# Designing a minibinder against ribonuclease VapC

Our target is the bacterial ribonuclease VapC.

Target sequence: MILLDTNVVSEWMKREPEPAVIAWLDGQLASRLFISAVTRAEIEVGIGILPEGRRKTALTAAAQVVLRDFEQRCLAFDCACATRYASILAESRRLGRPISVEDAQIAAIALHHQGQLATRNIADFDFLADLQLVNPWTRQP

Starting binder sequence: GPEEERDDRLLEIAKKTIQAAYKELKALYIAAGPESPEVQPALLKLFSKTIENFWKTVDEIEQ

Folding the sequences together gives this model.
């Protein structure tokens, strides 16, 4: 399974997405692609704070198309992720490598499910030795 | 105004039509072989094309 972080899902929603990212996504198995509840929330917040108008209306519709398809492949941050999350934050503090709450939650979900994390921001996560990473923009971990 | 209200109605219709078409085509692909290595990438290509077509429709409405 591959967990898509927020920047990958957001790219899929764009009017003119990066062709390398679309090619990478189109080459995957649909049953192996997942999102997290954290990513769904971040997308909905990012759209919800936009000024009212055509852009917000169109992006809301695009997000509904994408997020509805993931309704059955949307992973929760729940009690089962708690130990992973705690280990991630402890390691972040030990190494002086800051990580956001949202990124730590996403990484904890990926580790709990023994999955890969697809992200543009490899450097935000690469201190986590057990987390398999892929960058769809470069197709490299 | 009347033009903006027309455009909003057309956008909602386009969204619903595109979502319905995607749902029906996805079901046909799944019925043909949901676990096959040919169908799984085809589902993602269909999905990517659906999003692209949504934006083309938005562009046409806003002209």
């Amino acid at each position: 399974m591959i967990l898509l972080d927020t920047n990958v899902v957001s790219e899929w929603m764009k009017r003119e997405p990066e062709p390398a990212v679309i090619a990478w996504l189109d080459g995957q198995l649909a049953s192996r692609l997942f999102i997290s509840a954290v990513t769904r929330a971040e997308i909905e917040v990012g759209i919800g704070i936009l000024p009212e108008g055509r852009r917000k209306t169109a992006l809301t519709a695009a997000a509904q198309v994408v997020l509805r398809d993931f309704e059955q492949r949307c992973l929760a941050f729940d009690c089962a992720c708690a130990t992973r999350y705690a280990s991630i934050l402890a390691e972040s503090r030990r190494l002086g490598r800051p990580i956001s709450v949202e990124d730590a939650q996403i990484a904890a979900i990926a580790l709990h499910h023994q999955g890969q994390l697809a992200t543009r921001n490899i450097a935000d996560f690469d201190f986590l030795a057990d987390l398999q990473l892929v960058n769809p923009w470069t197709r490299q971990p | 105004g009347p033009e903006e209200e027309r455009d909003d109605r057309l956008l909602e219709i386009a969204k619903k039509t595109i979502q319905a078409a995607y749902k029906e085509l996805k079901a046909l692909y799944i019925a043909a072989g949901p676990e096959s290595p040919e169908v799984q990438p085809a589902l993602l290509k269909l999905f990517s094309k659906t999003i692209e077509n949504f934006w083309k429709t938005v562009d046409e409405i806003e002209q």

Every structure here, and every effect on binding, is a computed prediction rather than a measurement.

## 1. Q19→T + D59→W

We begin with Q19→T + D59→W, which is expected to reduce affinity sharply. In the starting binder, Q19 on helix 1 only grazes the target, while D59 on helix 2 forms a salt bridge with target R15. Trading that charge pair for a bulky ring may be the problem, but the variant cannot be placed reliably, so its contacts tell us nothing. The start remains our parent sequence.

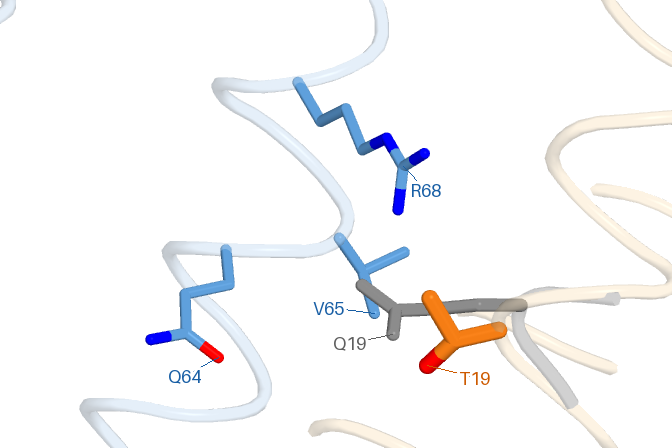
Q19→T, overlaid on the parent's pose, with the old side chain in gray, the new in orange and target Q64, V65 and R68 in blue. Here and below, any dashes link polar atoms that lie close in one sampled model; the discussion ignores those that don't recur across predictions.

## 2. K15→I

K15→I is expected to enhance affinity greatly, and gives us a new parent sequence. Both side chains rest against target A61 from helix 1. Alanine offers only a methyl group, so a compact hydrophobic partner probably suits it better than a flexible, charged lysine. Elsewhere, binder K26 gains a salt bridge to target E71, and binder D7 loses one to target R54.

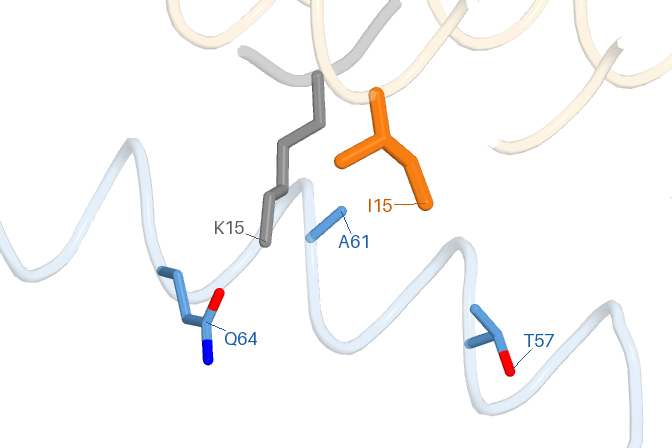
K15→I beside target T57, A61 and Q64.

## 3. E35→D + P41→L

With E35→D + P41→L, predicted affinity is essentially unchanged, so we keep the parent. Shortening E35, in the binder's loop, removes a marginal contact with target S31. On helix 2, leucine reaches target G27, Q28 and L29, where proline meets only L29. Binder L44 loses target Q28, however, so the packing may simply be redistributed.

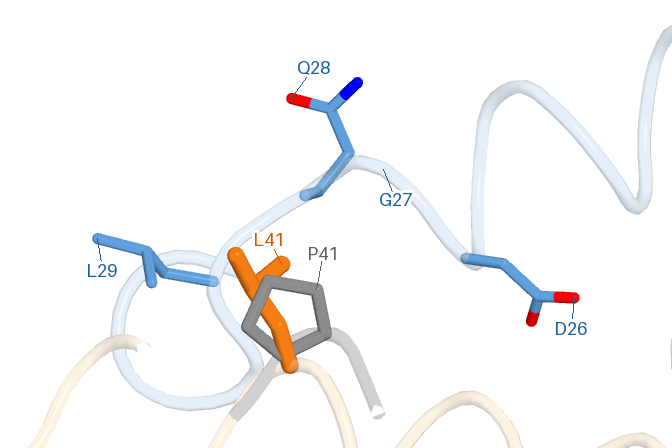
P41→L alongside target D26, G27, Q28 and L29.

## 4. K23→E + L43→Y

Now take K23→E + L43→Y, a pair expected to enhance affinity substantially. Neither original residue holds a consistent contact with the target. The glutamate, on helix 1, forms a salt bridge with target R68, while the tyrosine, on helix 2, lies against target A30 and D69 and hydrogen-bonds to the latter.

Notice that binder Y22 and K26 also gain polar contacts with that aspartate. This network plausibly explains the gain, though we cannot divide the credit. Both substitutions are carried forward.

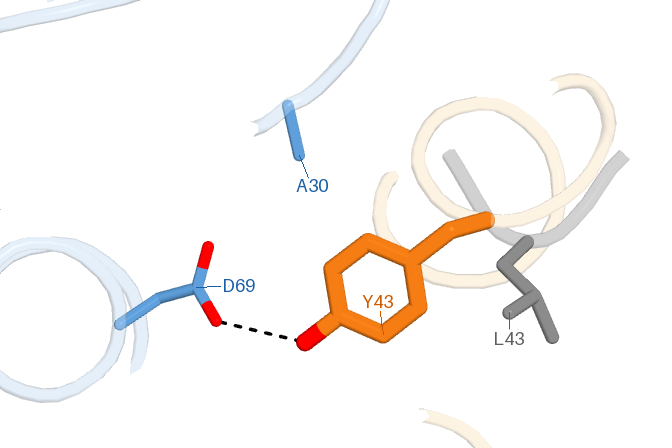
L43→Y with target A30 and D69.

## 5. D7→K + P41→L

D7→K + P41→L is expected to enhance affinity, and both join the parent sequence. L41 settles against target G27 and L29, in a stretch that proline only skims. K7 places a positive charge near target R54, which looks unfavorable, yet binder E4 gains a salt bridge to that arginine and D8 adds packing against it. Perhaps removing one acid lets the others engage better. P41→L brings no evident gain in variant 3, which points toward K7, but the parent there is different.

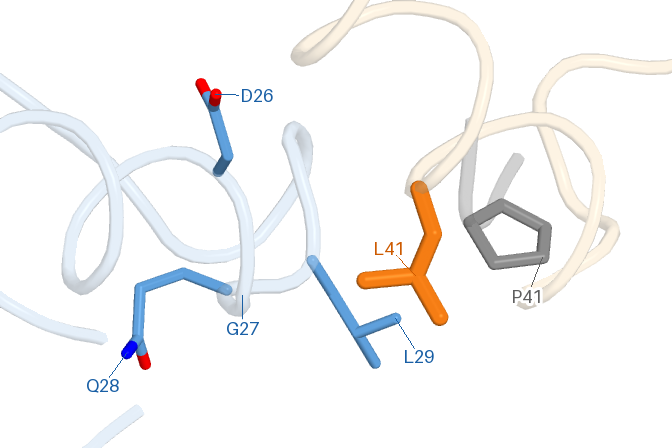
P41→L and the target stretch from D26 to L29.

## 6. I18→M + F47→R

We expect I18→M + F47→R to leave affinity about where it is. Methionine extends the helix 1 contact from target V65 to A61 and A62. Arginine keeps target W12 and V65, loses V66 and forms a salt bridge with D69. Its long carbon chain may stand in for part of the ring, or the two substitutions may offset each other. Neither is kept.

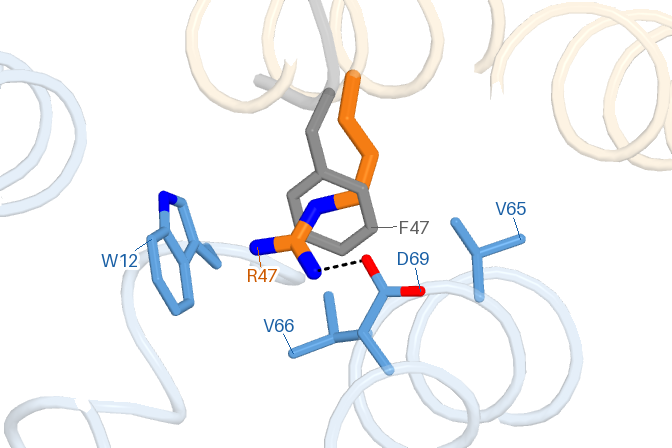
F47→R among target W12, V65, V66 and D69.

## 7. E62→M

E62→M makes no appreciable difference to predicted affinity, and the parent stands. Near the end of helix 2, a salt bridge with target R54 gives way to nonpolar contact with the same residue. That charge pair therefore seems replaceable, perhaps because binder E4 and D8 already supply the arginine with acidic partners.

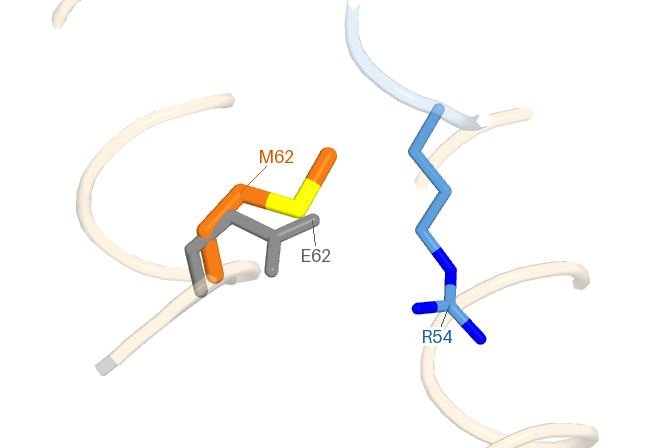
E62→M next to target R54.

## 8. Q19→E + E35→D

For Q19→E + E35→D, the expected effect on affinity is neutral. Position 19 swaps a glancing contact with target Q64 for one with R68, and position 35 stays unengaged. You might expect a glutamate near an arginine to pay off, but no salt bridge forms. We stay with the parent.

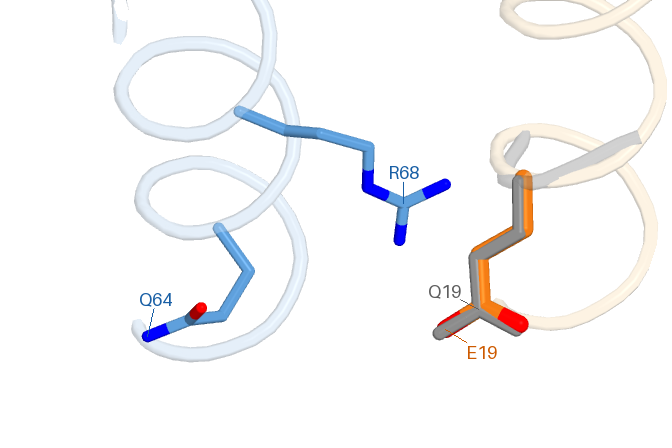
Q19→E near target Q64 and R68.

## 9. E23→L + D59→Q

Predicted affinity holds level with E23→L + D59→Q, and the pair is set aside. The substitutions remove salt bridges to target R68 and R15, respectively. Binder E62 switches from target R54 to R15, which may cover one loss. The result also hints that Y43 matters more than E23 in variant 4, and that losing the D59 bridge does not by itself explain variant 1.

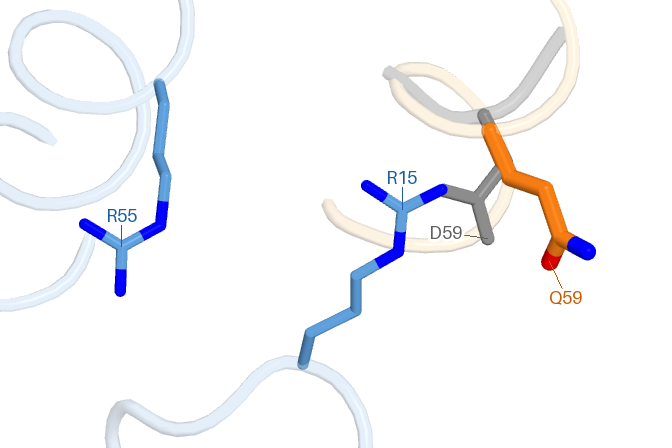
D59→Q with target R15 and R55.

## 10. L11→T + Y29→M

L11→T + Y29→M is expected to bind about as well as the parent, which we retain. On helix 1, L11 lies against target R54 and T57, whereas the smaller threonine scarcely reaches R54. Position 29 gives up a faint contact with target A30. Binder I15 now picks up target T57, possibly making up for the missing leucine.

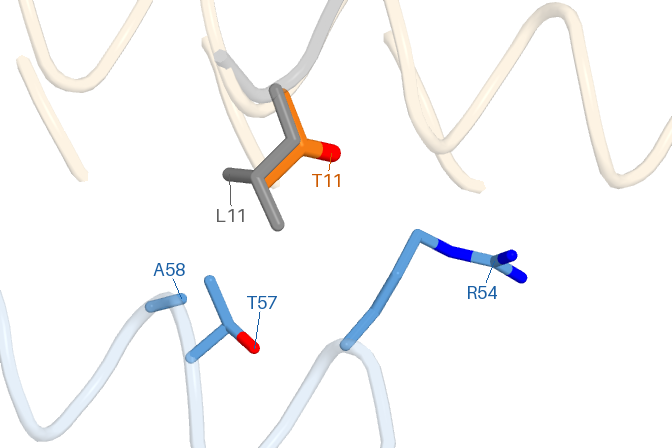
L11→T beside target R54, T57 and A58.

## 11. Y22→F + F47→L

Changing two aromatics, Y22→F + F47→L, has little expected effect on affinity. F22 preserves the ring's contacts with target V65, R68 and D69, but has no hydroxyl to hydrogen-bond with D69. L47 loses target W12, V65 and V66. That is a surprising amount to give up, though new contacts from binder I51 to target V65 and from binder F54 to target A61 may compensate. The parent is unchanged.

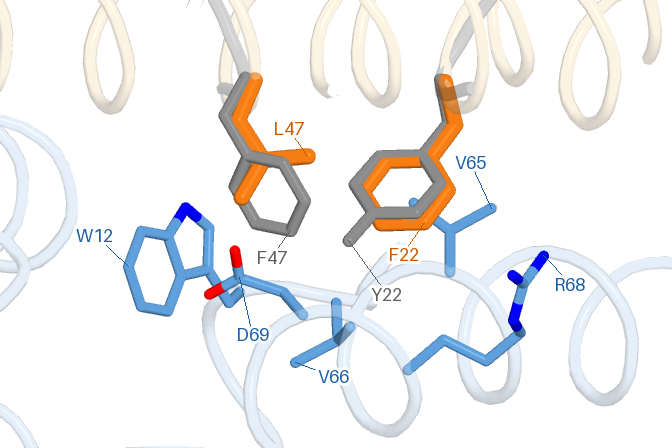
Y22→F + F47→L with target W12, V65, V66, R68 and D69.

## 12. L44→Q + I51→F

L44→Q + I51→F, both on helix 2, is expected to reduce affinity, so we leave it behind. Glutamine abandons leucine's contacts with target W12 and A30 and hydrogen-bonds to the backbone of target D26. The larger F51 keeps target W12 and adds A62, V65 and V66. Meanwhile, binder Y22 and K26 lose their polar links to target D69. The cost could come from a polar group in a hydrophobic spot, from extra bulk disturbing the neighbors, or from both.

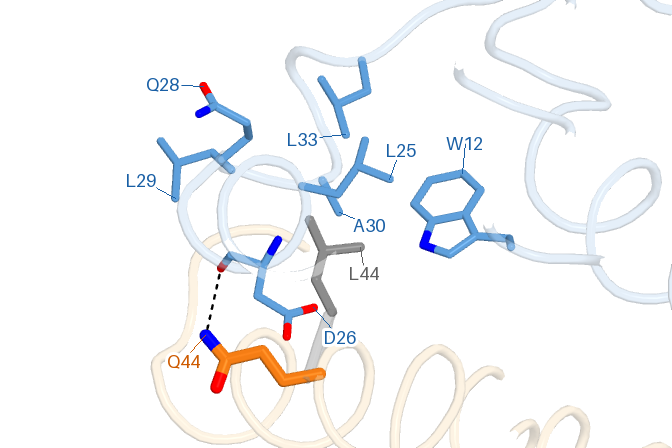
L44→Q amid target residues including W12, D26 and A30.

## 13. E4→A

On its own, E4→A leaves expected affinity much the same and is not adopted. Alanine, near the start of helix 1, cannot maintain the salt bridge to target R54. This bridge appears dispensable while other acids remain nearby, so we should be wary of crediting it with the gain in variant 5.

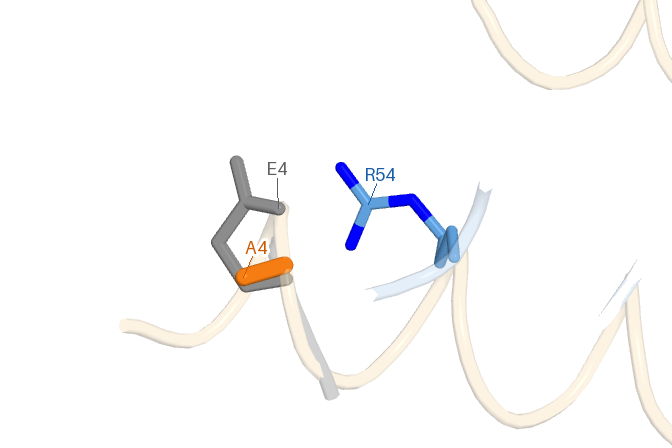
E4→A near target R54.

## 14. K7→D + L11→D

From K7→D + L11→D we expect a large reduction in affinity, and we keep the parent. D11 forms a salt bridge with target R54, but binder E4 and D8 lose theirs, D7 makes no lasting contact, and leucine's packing against target R54 and T57 disappears. Since threonine is tolerated at position 11 in variant 10, lost packing is unlikely to be the whole story. More plausibly, the crowded acids repel one another and compete for one arginine.

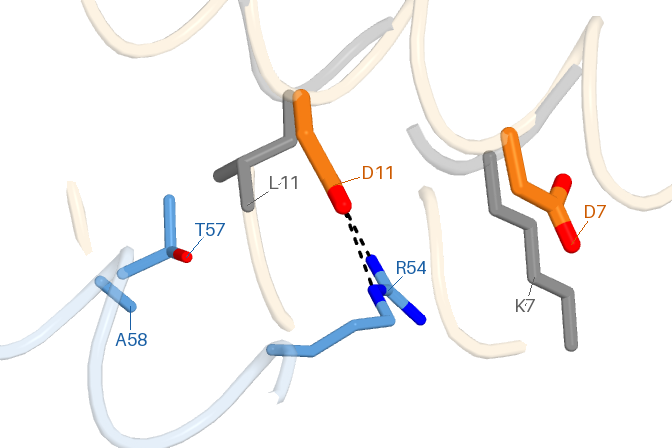
K7→D + L11→D with target R54, T57 and A58.

## 15. L41→V + F47→W

The pair L41→V + F47→W is expected to reduce affinity and is not carried forward. Valine only brushes target G27 and L29, where leucine makes full contact, and its branching near the backbone is generally less comfortable in a helix. Tryptophan meets the same target residues as phenylalanine. The contacts thus point toward position 41, although we cannot exclude strain from the larger ring.

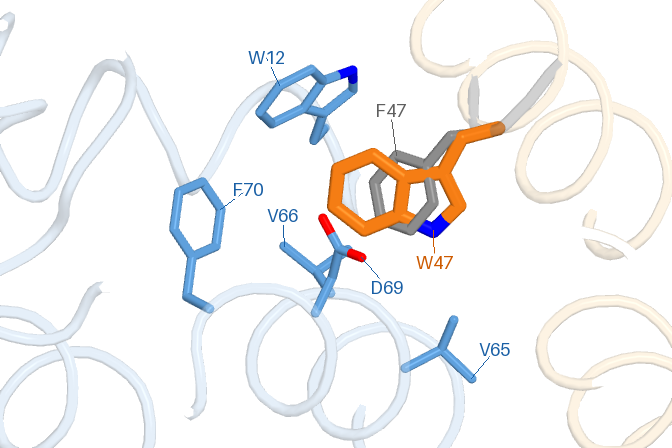
F47→W among target W12, V65, V66, D69 and F70.

## 16. L41→I + Y43→E

With L41→I + Y43→E, affinity is expected to fall, so the parent stays. Isoleucine keeps target L29 but loses G27. At position 43, a hydrogen-bond donor to target D69 becomes a negative charge beside it. Repulsion is a likely contributor, possibly compounded by the reduced packing at position 41.

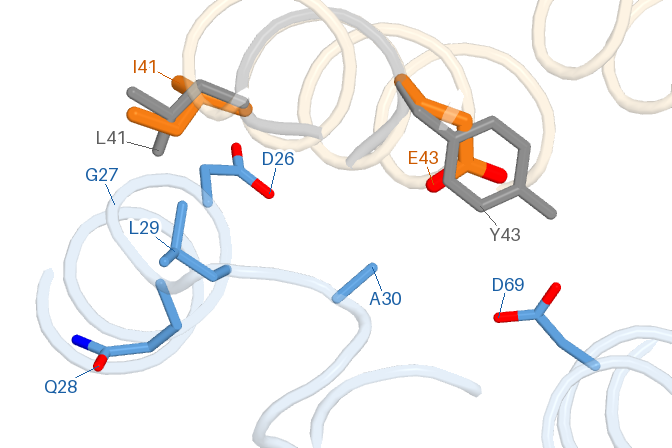
L41→I + Y43→E with target residues D26 to A30 and D69.

## What this target wants from a binder

The best design overall is variant 5, which carries D7→K + K15→I + K23→E + P41→L + L43→Y. Its interface is confidently modelled, and it is expected to bind far more strongly than the start.

Final binder sequence: GPEEERKDRLLEIAIKTIQAAYEELKALYIAAGPESPEVQLAYLKLFSKTIENFWKTVDEIEQ

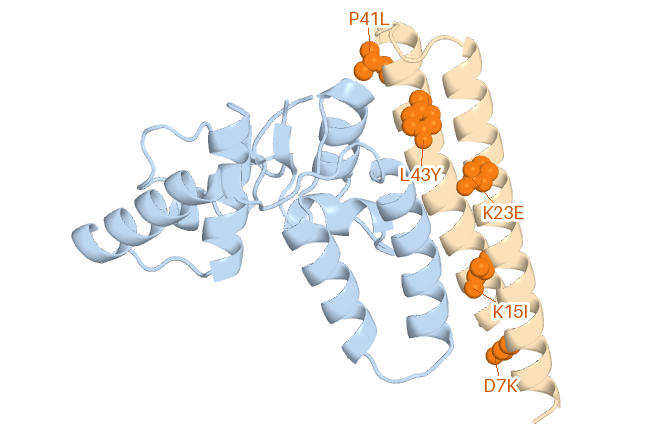
The whole final complex, with the target in pale blue, the binder in pale orange and side chains that differ from the start as orange spheres.

So what do the predictions favor? First, hydrophobic side chains that fit. Isoleucine at binder position 15, against target A61, is the one gain we can assign to a single substitution. Paired substitutions suggest leucine at 41, against target G27 and L29, and at 44, against target W12 and A30. Binder Q40, S48, F54 and W55 also carry the modelled interface, but we have no variants at those positions.

Second, the predictions favor complementary partners for target D69, supplied here by binder Y43, Y22 and K26, although the Y22 hydroxyl appears dispensable. Individual salt bridges from binder positions 4, 23, 59 and 62 seem less critical, and position 47 accepts arginine or leucine in the pairs tested.

Finally, the predictions argue against crowding acids around target R54, facing target D69 with another negative charge, or combining a polar residue at binder position 44 with extra bulk at 51. They favor preserving the hydrophobic packing and judging each charge together with its neighbors.